User: What is the target, and where does this antibody Fv meet it?

Target: MVIKVFLASSSGSTAIKKKQQDVVGFLEALKIDHAQLDIASNEDNRLWMRENVPGEKKPTSGIPLPPQIFNEEMYCGDYDTFFDAKEDNTVYEFLGLTPPPGSKRKVAEEEEQEEGEEDKED

Starting Fv: VH: EVQLVESGGGLVQPGGSLRLSCAASGFTLDVYIMHWVRQAPGKGLEWVASILFILGITSYADSVKGRFTISADTSKNTAYLQMNSLRAEDTAVYYCARGETLKDYYGDPTDVLDYWGQGTLVTVSS VL: DIQMTQSPSSLSASVGDRVTITCRASQSIGNYLAWYQQKPGKAPKLLIYSASTLQSGVPSRFSGSRSGTDFTLTISSLQPEDFATYYCQQTNSDPFMRTFGQGTKVEIK

Backbone model:
């Protein structure tokens, strides 16, 4: 299973760059294999992303804003839903992945929500 | 109100350069796809280039690739077309236009050019 | 690469006439077609999008329709302000690229 992160490395927006860095950095910290697919310089990536982000998630301006996250062809979400999953400690579920063995917080929360906060200080 | 005002056109010799400006008002251009469309005298419309500043995306017609560069300065709310290595066939009125995505009855997106400037004439002649 | 072919290239008509202009796509584009009106010395103006949806402020004498890859702009009763050149534009490809028909000039008879 390959996680795909669609992004615009040449974005003129500081906010978009920070969101993209937050997603990529979090995946790298968890050692989750992923591919970064640029939509600014690669027309095929841009068109595929536009066609495969669900209709209810497309903005009225026509181009879904990066980052957009897929597991193979399965849509996982955008930055806002990734952020929610990170706060809820459900990122593996969000990505359609099995948590690594030995995750005690994952086992403990399955009966009740133990960690409703973000993984890091906030 | 939305307005687009082109400037920078004029007479230039073949091989010369010009920079066109498109000053936008009534909206912030950095989140819209901005386009340059040209029209040779007595001829039809030809798309030239486009930019979406917020994502850093630019696109060019094959006829101008490598010679023209589209850019934007968001502090001035202005788009630019730098035209180098000009040829006689580049003679045209150059319009800037705002791209917009409109939804039909079924909610499907369609991409149109909803606002246009008045145009600026570029003449490439000896 | 989608080619848009307009016909006729020009026509002459009188006030009150019904006028039809055709645009043909080289392959299927669904309803993703727009029509623009351009008066002499002026920039183009959007009339119709999604093949048949009138832009706000456009008179109801304008209509658009589709049959397969053939698209038609109709002016039911031509008015003096309708003498102009009309362009179709394909809208279902990459929003950064635009393809126009070659135009149809509507002249006074």

Advisor: The target is SH3 domain-binding glutamic acid-rich-like protein. Its site comprises a serine-rich loop around Gly12, a helix bearing Arg46 and Arg50, and a loop around Ile63. All structures and binding outcomes here are computed predictions, not measurements. Binder residues are marked HC (heavy chain) or LC (light chain), and unmarked residues are the target's. Numbering is sequential along each chain.

User: HC Ile54 contacts Ser13 and Ile16, its backbone hydrogen-bonding to Ser11 and Gly12. HC Thr101 hydrogen-bonds to the Ser61 backbone and touches Gly62. Is HC p.Ile54His/p.Thr101Ser harmful or helpful?

Advisor: Very harmful, the prediction suggests. The candidate has no reliable placement on the target. Both edits reduce aliphatic surface, which may loosen the fit, but their effects cannot be separated.

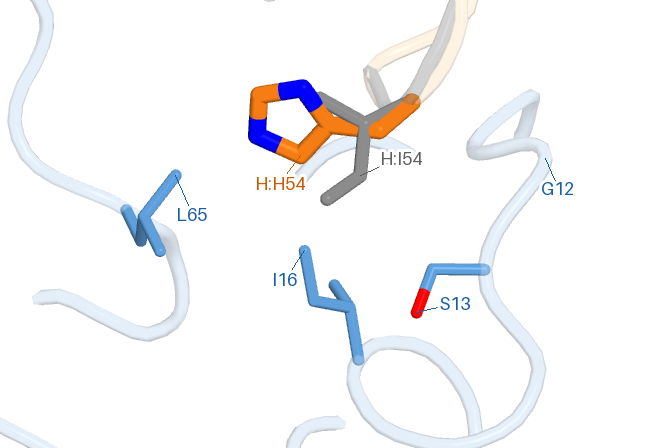
HC p.Ile54His laid onto the parent's pose near Gly12, Ser13 and Ile16, with the old side chain gray, the new one orange and target residues blue. The close-ups each come from a single predicted structure, whose polar contacts are dashed; only those that persist from model to model count as bonds in the text.

User: LC Phe96 rests against Arg46 and Ile63. After LC p.Phe96Tyr, how well does this binder bind?

Advisor: Probably far less well, as modelled. No convincing pose emerges. Tyrosine adds only a hydroxyl, so this spot may lack room or a partner for a polar ring tip.

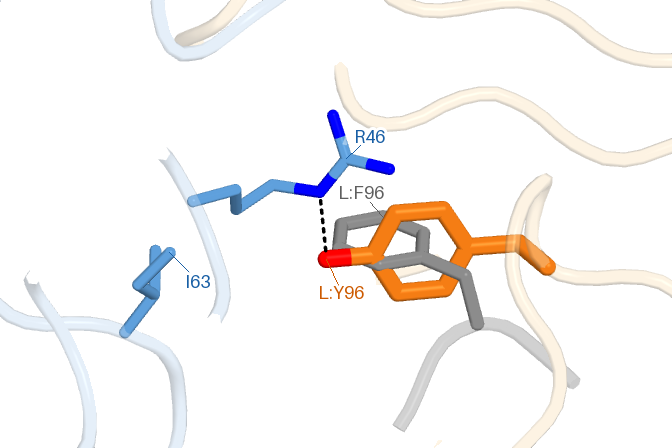
LC p.Phe96Tyr beside Arg46 and Ile63.

User: LC Met97 has no consistent target contact. Say whether LC p.Met97Lys hurts or helps binding.

Advisor: It is predicted to help, and this candidate becomes the parent. LC Lys97 forms a salt bridge with Glu43, and giving an idle position a complementary charge likely explains the gain. Elsewhere, HC Leu52 meets Ile63, while HC Phe53 eases off Gly12.

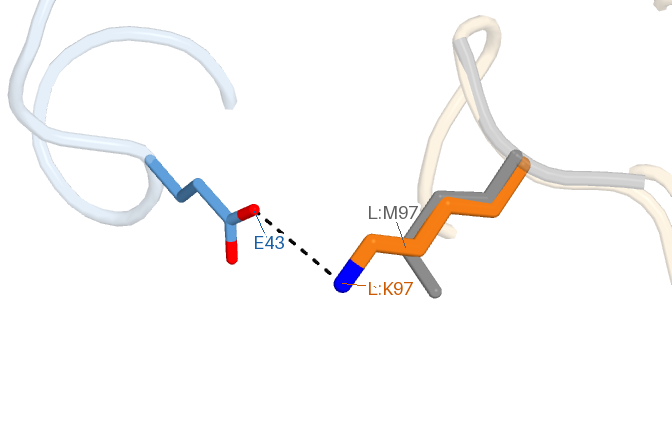
LC p.Met97Lys beside Glu43.

User: HC Glu100 grazes Thr60, and LC Phe96 contacts Arg46 and Ile63. Does HC p.Glu100Asn/LC p.Phe96Tyr help or hurt?

Advisor: It hurts predicted binding badly, leaving the pose uncertain. The tyrosine is damaging alone in the starting design, so this says little about the asparagine.

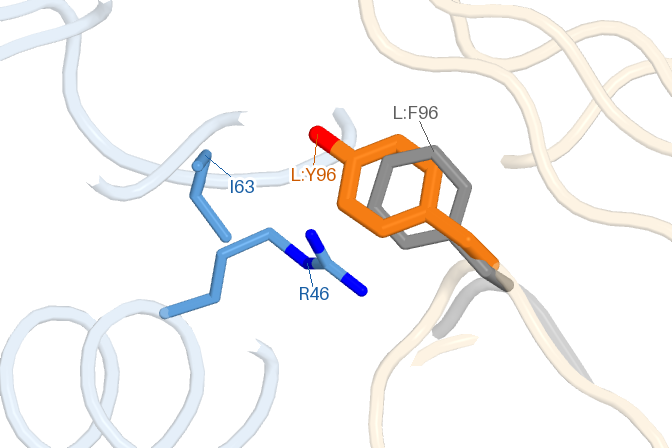
The LC p.Phe96Tyr edit of this pair, with Arg46 and Ile63.

User: Take that same ring against Arg46 and Ile63. How would you characterise the impact of LC p.Phe96Tyr alone on this parent's bound state?

Advisor: The modelled bound state is strongly destabilised. The tyrosine keeps Arg46 but loses Ile63, consistent with a hydroxyl suiting that hydrophobic neighbour poorly. HC Phe53 regains Gly12, while HC Thr101 loses a backbone hydrogen bond to Thr60.

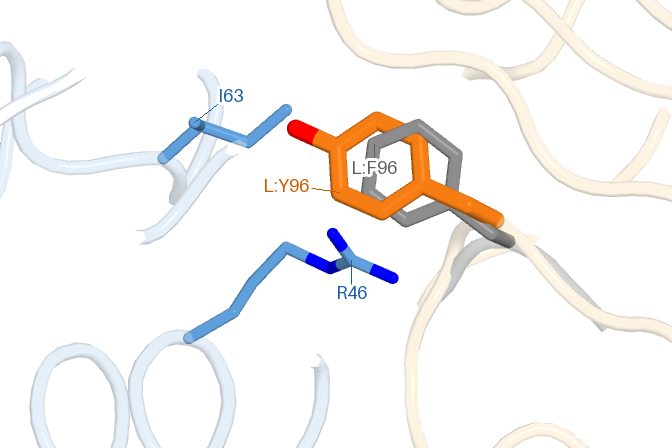
LC p.Phe96Tyr with Arg46 and Ile63.

User: In the parent, HC Glu100 skims Thr60, and HC Thr101 hydrogen-bonds to the backbones of Thr60 and Ser61. Is HC p.Glu100Asn/p.Thr101Leu harmful or helpful?

Advisor: Apparently very harmful in this prediction. The Fv cannot be placed with confidence. A negative charge and a hydroxyl disappear together, but there are no dependable contacts to show what matters.

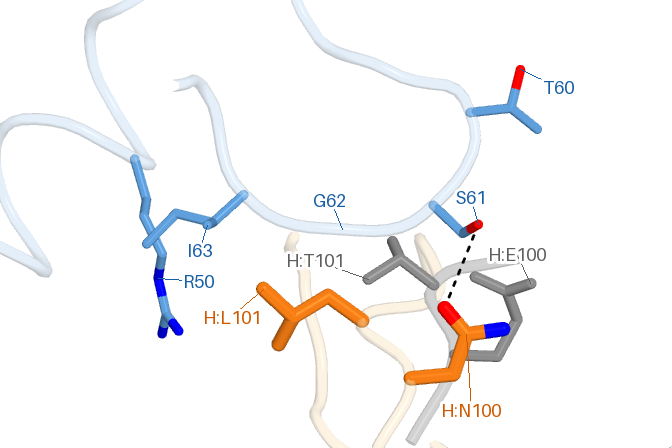
HC p.Glu100Asn/p.Thr101Leu near Arg50, Thr60, Ser61 and Gly62.

User: HC Gly56 lightly touches Ser10, Ser11, Gly12 and Ala40, and HC Ile57 lies against Ala40 and Arg46. LC Asp94 contacts Leu47, near the similarly charged Glu43. After HC p.Gly56Ser/p.Ile57Tyr/LC p.Asp94Leu, how well does the Fv bind?

Advisor: It is expected to bind much less well, and its position is unresolved. Added bulk in the HC loop may outweigh any relief of charge repulsion, though no edit is isolated.

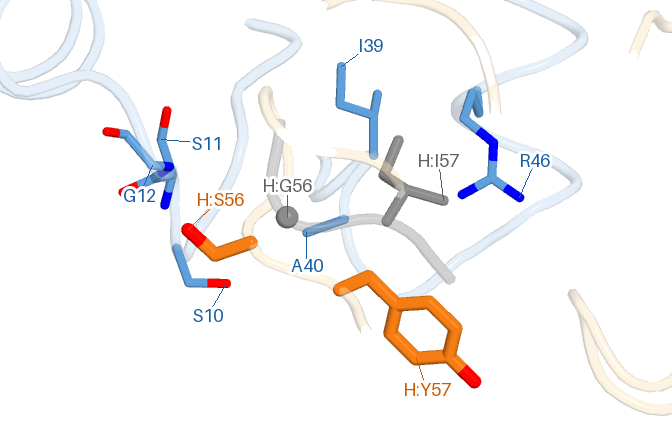
HC p.Gly56Ser/p.Ile57Tyr near Ser10, Gly12, Ala40 and Arg46.

User: HC Leu52 contacts Ile63, HC Phe53 brushes Gly12, and HC Leu55 meets Pro66 while its backbone hydrogen-bonds to Ser10. Say whether HC p.Leu52Trp/p.Phe53His/p.Leu55Phe hurts or helps.

Advisor: It hurts computed binding severely. No trustworthy pose results. Replacing both leucines with aromatic rings may overcrowd the loop, although the histidine could also contribute.

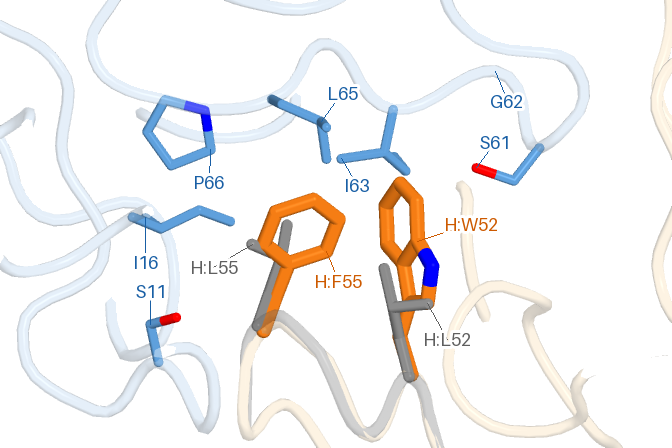
HC p.Leu52Trp/p.Leu55Phe laid onto the parent's pose near Ile63, Leu65 and Pro66.

User: HC Glu100 just reaches Thr60, and HC Thr101 bonds to the Thr60 and Ser61 backbones. Does HC p.Glu100Gln/p.Thr101Gly help or hurt?

Advisor: It hurts, by prediction. The pose shifts, with the glutamine against Ser61 and Gly62 and the glycine making no lasting contact. HC Ile54 gains Ser13 and HC Leu102 gains Leu65, but HC Leu52 loses Ile63. The new contacts seemingly fail to repay the lost hydrogen bonds.

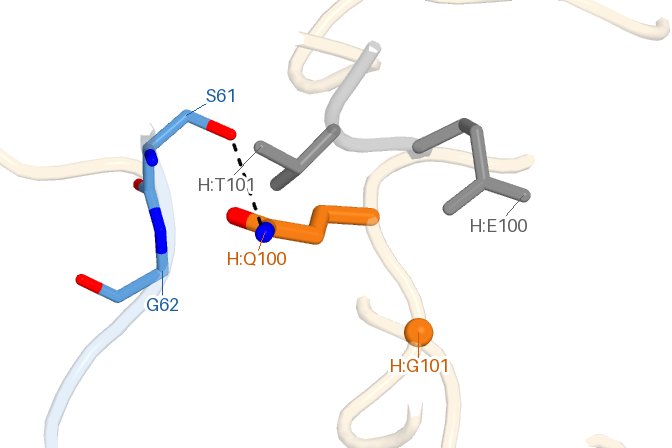
HC p.Glu100Gln/p.Thr101Gly near Ser61 and Gly62, with the parent laid onto the new pose.

User: LC Pro95 sits against Arg50 and Ile63. How would you characterise the impact of LC p.Pro95Glu on the bound state?

Advisor: The predicted bound state is greatly destabilised, with no clear arrangement. Glutamate could in principle pair with arginine, but proline's rigid, nonpolar ring probably matters more for shaping the loop and covering Ile63.

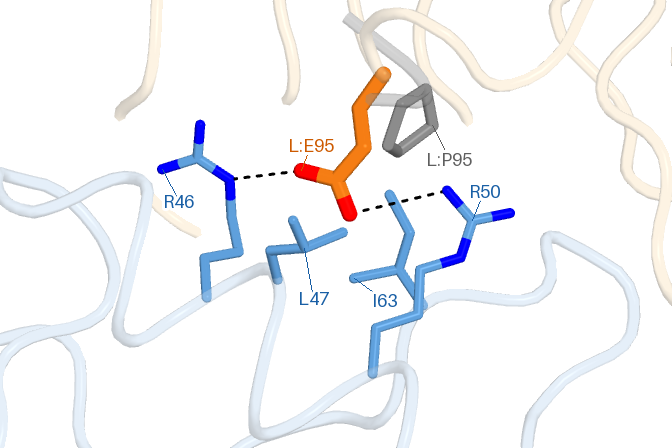
LC p.Pro95Glu among Arg46, Leu47, Arg50 and Ile63.

User: HC Leu55 contacts Pro66 and bonds through its backbone to Ser10, while LC Asn92 grazes Arg50. Is HC p.Leu55Asn/LC p.Asn92Phe harmful or helpful?

Advisor: Very harmful, going by the prediction. The docking is uncertain. A polar amide may be a poor substitute for leucine against Pro66, but the bulky phenylalanine could share the blame.

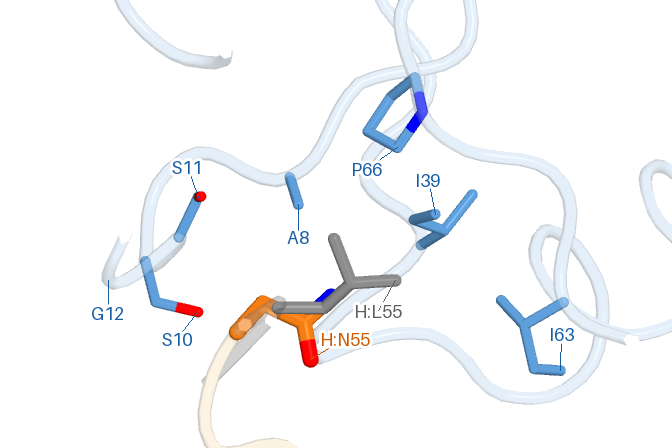
HC p.Leu55Asn laid onto the parent's pose near Ala8, Ser10 and Pro66.

User: HC Thr101 bonds to Thr60 and Ser61, and LC Asp94 touches Leu47 near Glu43. After HC p.Thr101Gln/LC p.Asp94His, how well does this binder bind?

Advisor: Probably far less well, as computed. The glutamine finds no stable partner, and the histidine only skims Glu43. HC Phe53 gains contact and a backbone hydrogen bond with Gly12, but HC Leu52 loses Ile63, LC Phe96 loses Arg46, and the salt bridge from LC Lys97 to Glu43 breaks. These wider losses plausibly explain the drop.

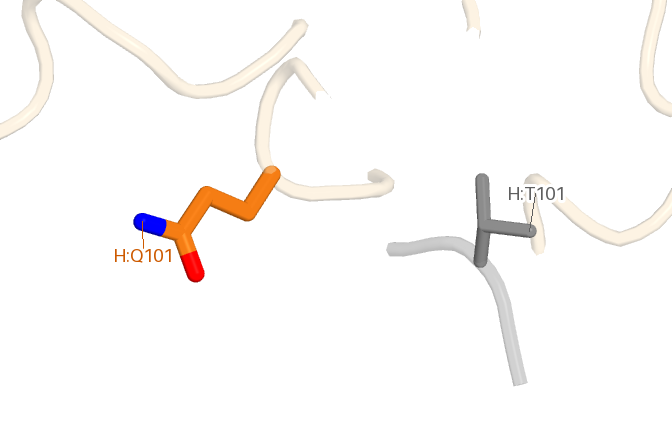
HC p.Thr101Gln, with the parent laid onto the new pose and no target residue close enough to draw.

User: HC Leu52 leans on Ile63, and LC Asn92 brushes Arg50. Say whether HC p.Leu52Ser/LC p.Asn92Pro hurts or helps.

Advisor: Neither: predicted binding is about the same, and the parent stays. Neither new residue holds a contact. HC Phe53 settles against Gly12 and takes over the backbone hydrogen bond from HC Ile54, which may compensate.

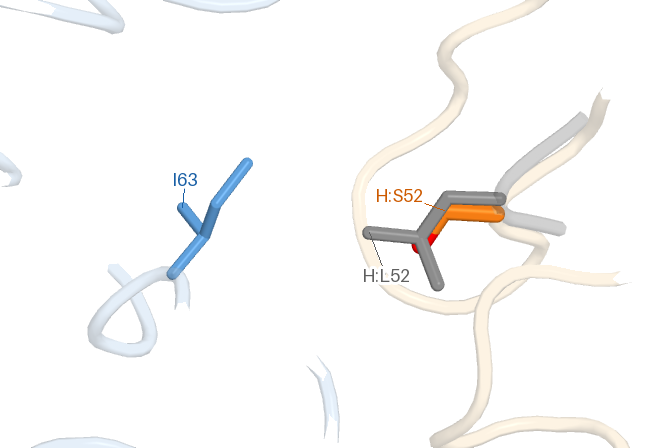
HC p.Leu52Ser beside Ile63.

User: HC Glu100 grazes Thr60, HC Thr101 bonds to Thr60 and Ser61, and LC Ser93 lightly touches Leu47. Does HC p.Glu100Asn/p.Thr101Leu/LC p.Ser93Arg help or hurt?

Advisor: It helps predicted binding, and all three edits enter the parent. LC Arg93 lies against Glu51, forming a salt bridge, and its backbone hydrogen-bonds to Arg50. HC Leu101 keeps the backbone bond to Thr60 and contacts Thr60 and Gly62, while HC Asn100 still only grazes Thr60. HC Ile33 and HC Leu52 gain Ser61.

The same HC pair fares badly without the arginine, so LC p.Ser93Arg makes the difference here, probably by anchoring to the helix.

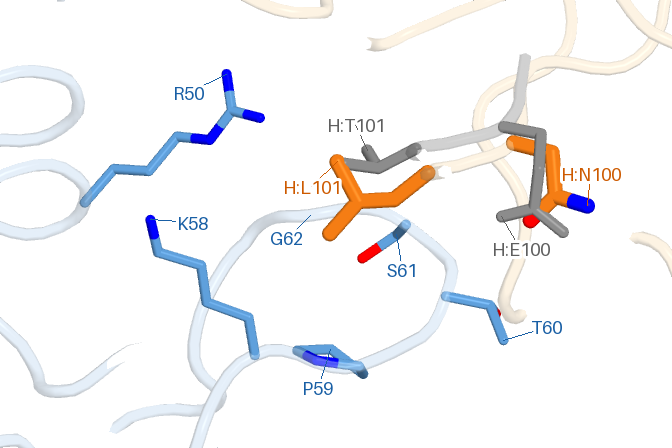
HC p.Glu100Asn/p.Thr101Leu near Lys58, Thr60, Ser61 and Gly62.

User: HC Val31 has only glancing contact with Thr60 and Ser61, as does HC Phe53 with Gly12. How would you characterise the impact of HC p.Val31Lys/p.Phe53Ala on the bound state?

Advisor: The modelled bound state is stabilised, making this candidate the parent. The lysine has the same glancing contacts, and the alanine has none that persist. HC Leu101 gains Lys58, while HC Leu55 loses Ile63. These changes do not clearly explain the improvement.

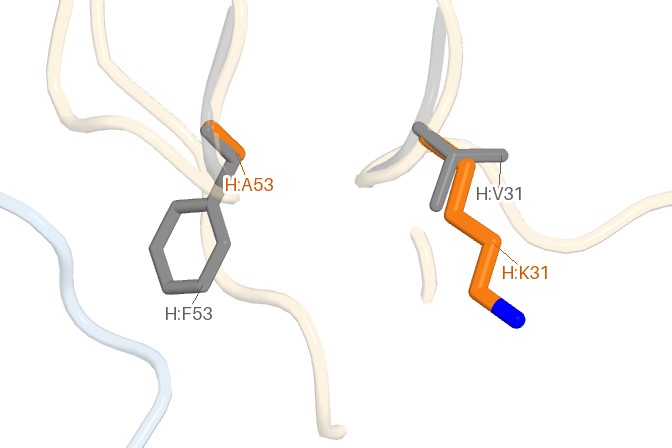
HC p.Val31Lys/p.Phe53Ala, with no target residue close enough to draw.

User: HC Ile33 rests against Ser61. Is HC p.Ile33Thr harmful or helpful?

Advisor: Very harmful, according to the prediction. The threonine does not hold Ser61, and the pose shifts. HC Ile54 gains Ser13, but HC Leu52 loses Ile63, HC Leu101 loses Lys58, and HC Gly56 loses its backbone bond to Ser10. Isoleucine's nonpolar bulk may brace the neighbouring binder loops.

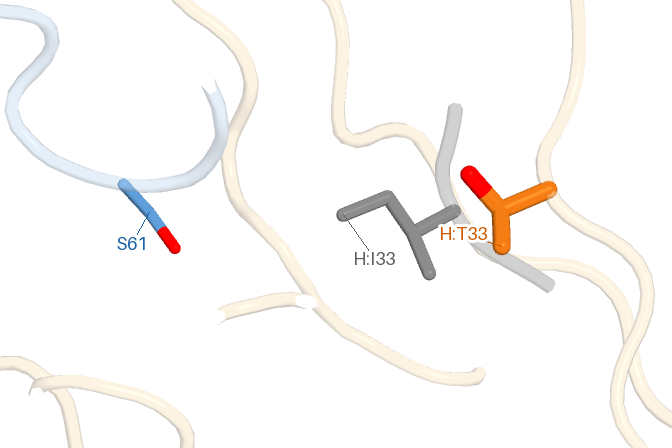
HC p.Ile33Thr beside Ser61.

User: Which design is best overall?

Advisor: The one carrying HC p.Val31Lys/p.Phe53Ala/p.Glu100Asn/p.Thr101Leu and LC p.Ser93Arg/p.Met97Lys. Its predicted binding is far better than the starting design's, with moderate confidence in the interface.

Final Fv: VH: EVQLVESGGGLVQPGGSLRLSCAASGFTLDKYIMHWVRQAPGKGLEWVASILAILGITSYADSVKGRFTISADTSKNTAYLQMNSLRAEDTAVYYCARGNLLKDYYGDPTDVLDYWGQGTLVTVSS VL: DIQMTQSPSSLSASVGDRVTITCRASQSIGNYLAWYQQKPGKAPKLLIYSASTLQSGVPSRFSGSRSGTDFTLTISSLQPEDFATYYCQQTNRDPFKRTFGQGTKVEIK

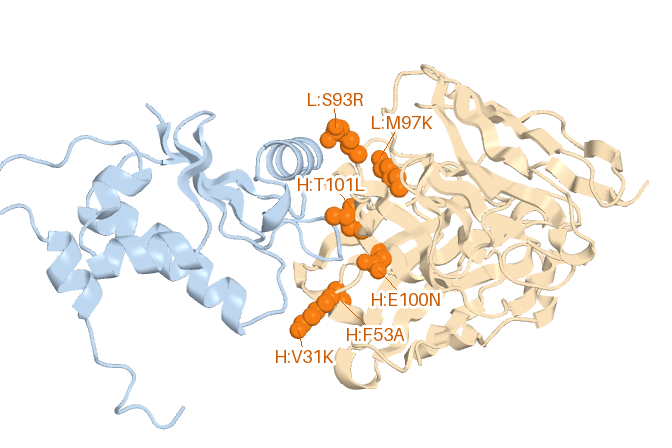
The final complex, with the target pale blue, the binder pale orange and side chains that differ from the start as orange spheres.

User: What does this target want from a binder?

Advisor: The predictions favor complementary charges along the helix: LC Lys97 for Glu43, HC Asp111 for Arg50, and LC Arg93 for Glu51, though that last pair touches without a salt bridge in the final model.

They also favor nonpolar side chains of fitting size: LC Pro95 and LC Phe96 over Ile63 and the arginines, and HC Ile33 against Ser61. HC Ile54, HC Leu55 and HC Ile57 cover Ile16, Pro66 and Ala40 respectively, while their loop's backbone, including HC Gly56, hydrogen-bonds to Ser10 through Gly12. HC Leu101 fits along the Thr60 loop, but succeeds only in candidates with LC Arg93. HC position 53 needs no aromatic ring.

The predictions argue against tyrosine at LC 96, glutamate at LC 95 and threonine at HC 33. Less certainly, since those edits come in combinations, they discourage aromatic or polar replacements at HC 54 to 57, and glycine or glutamine at HC 101.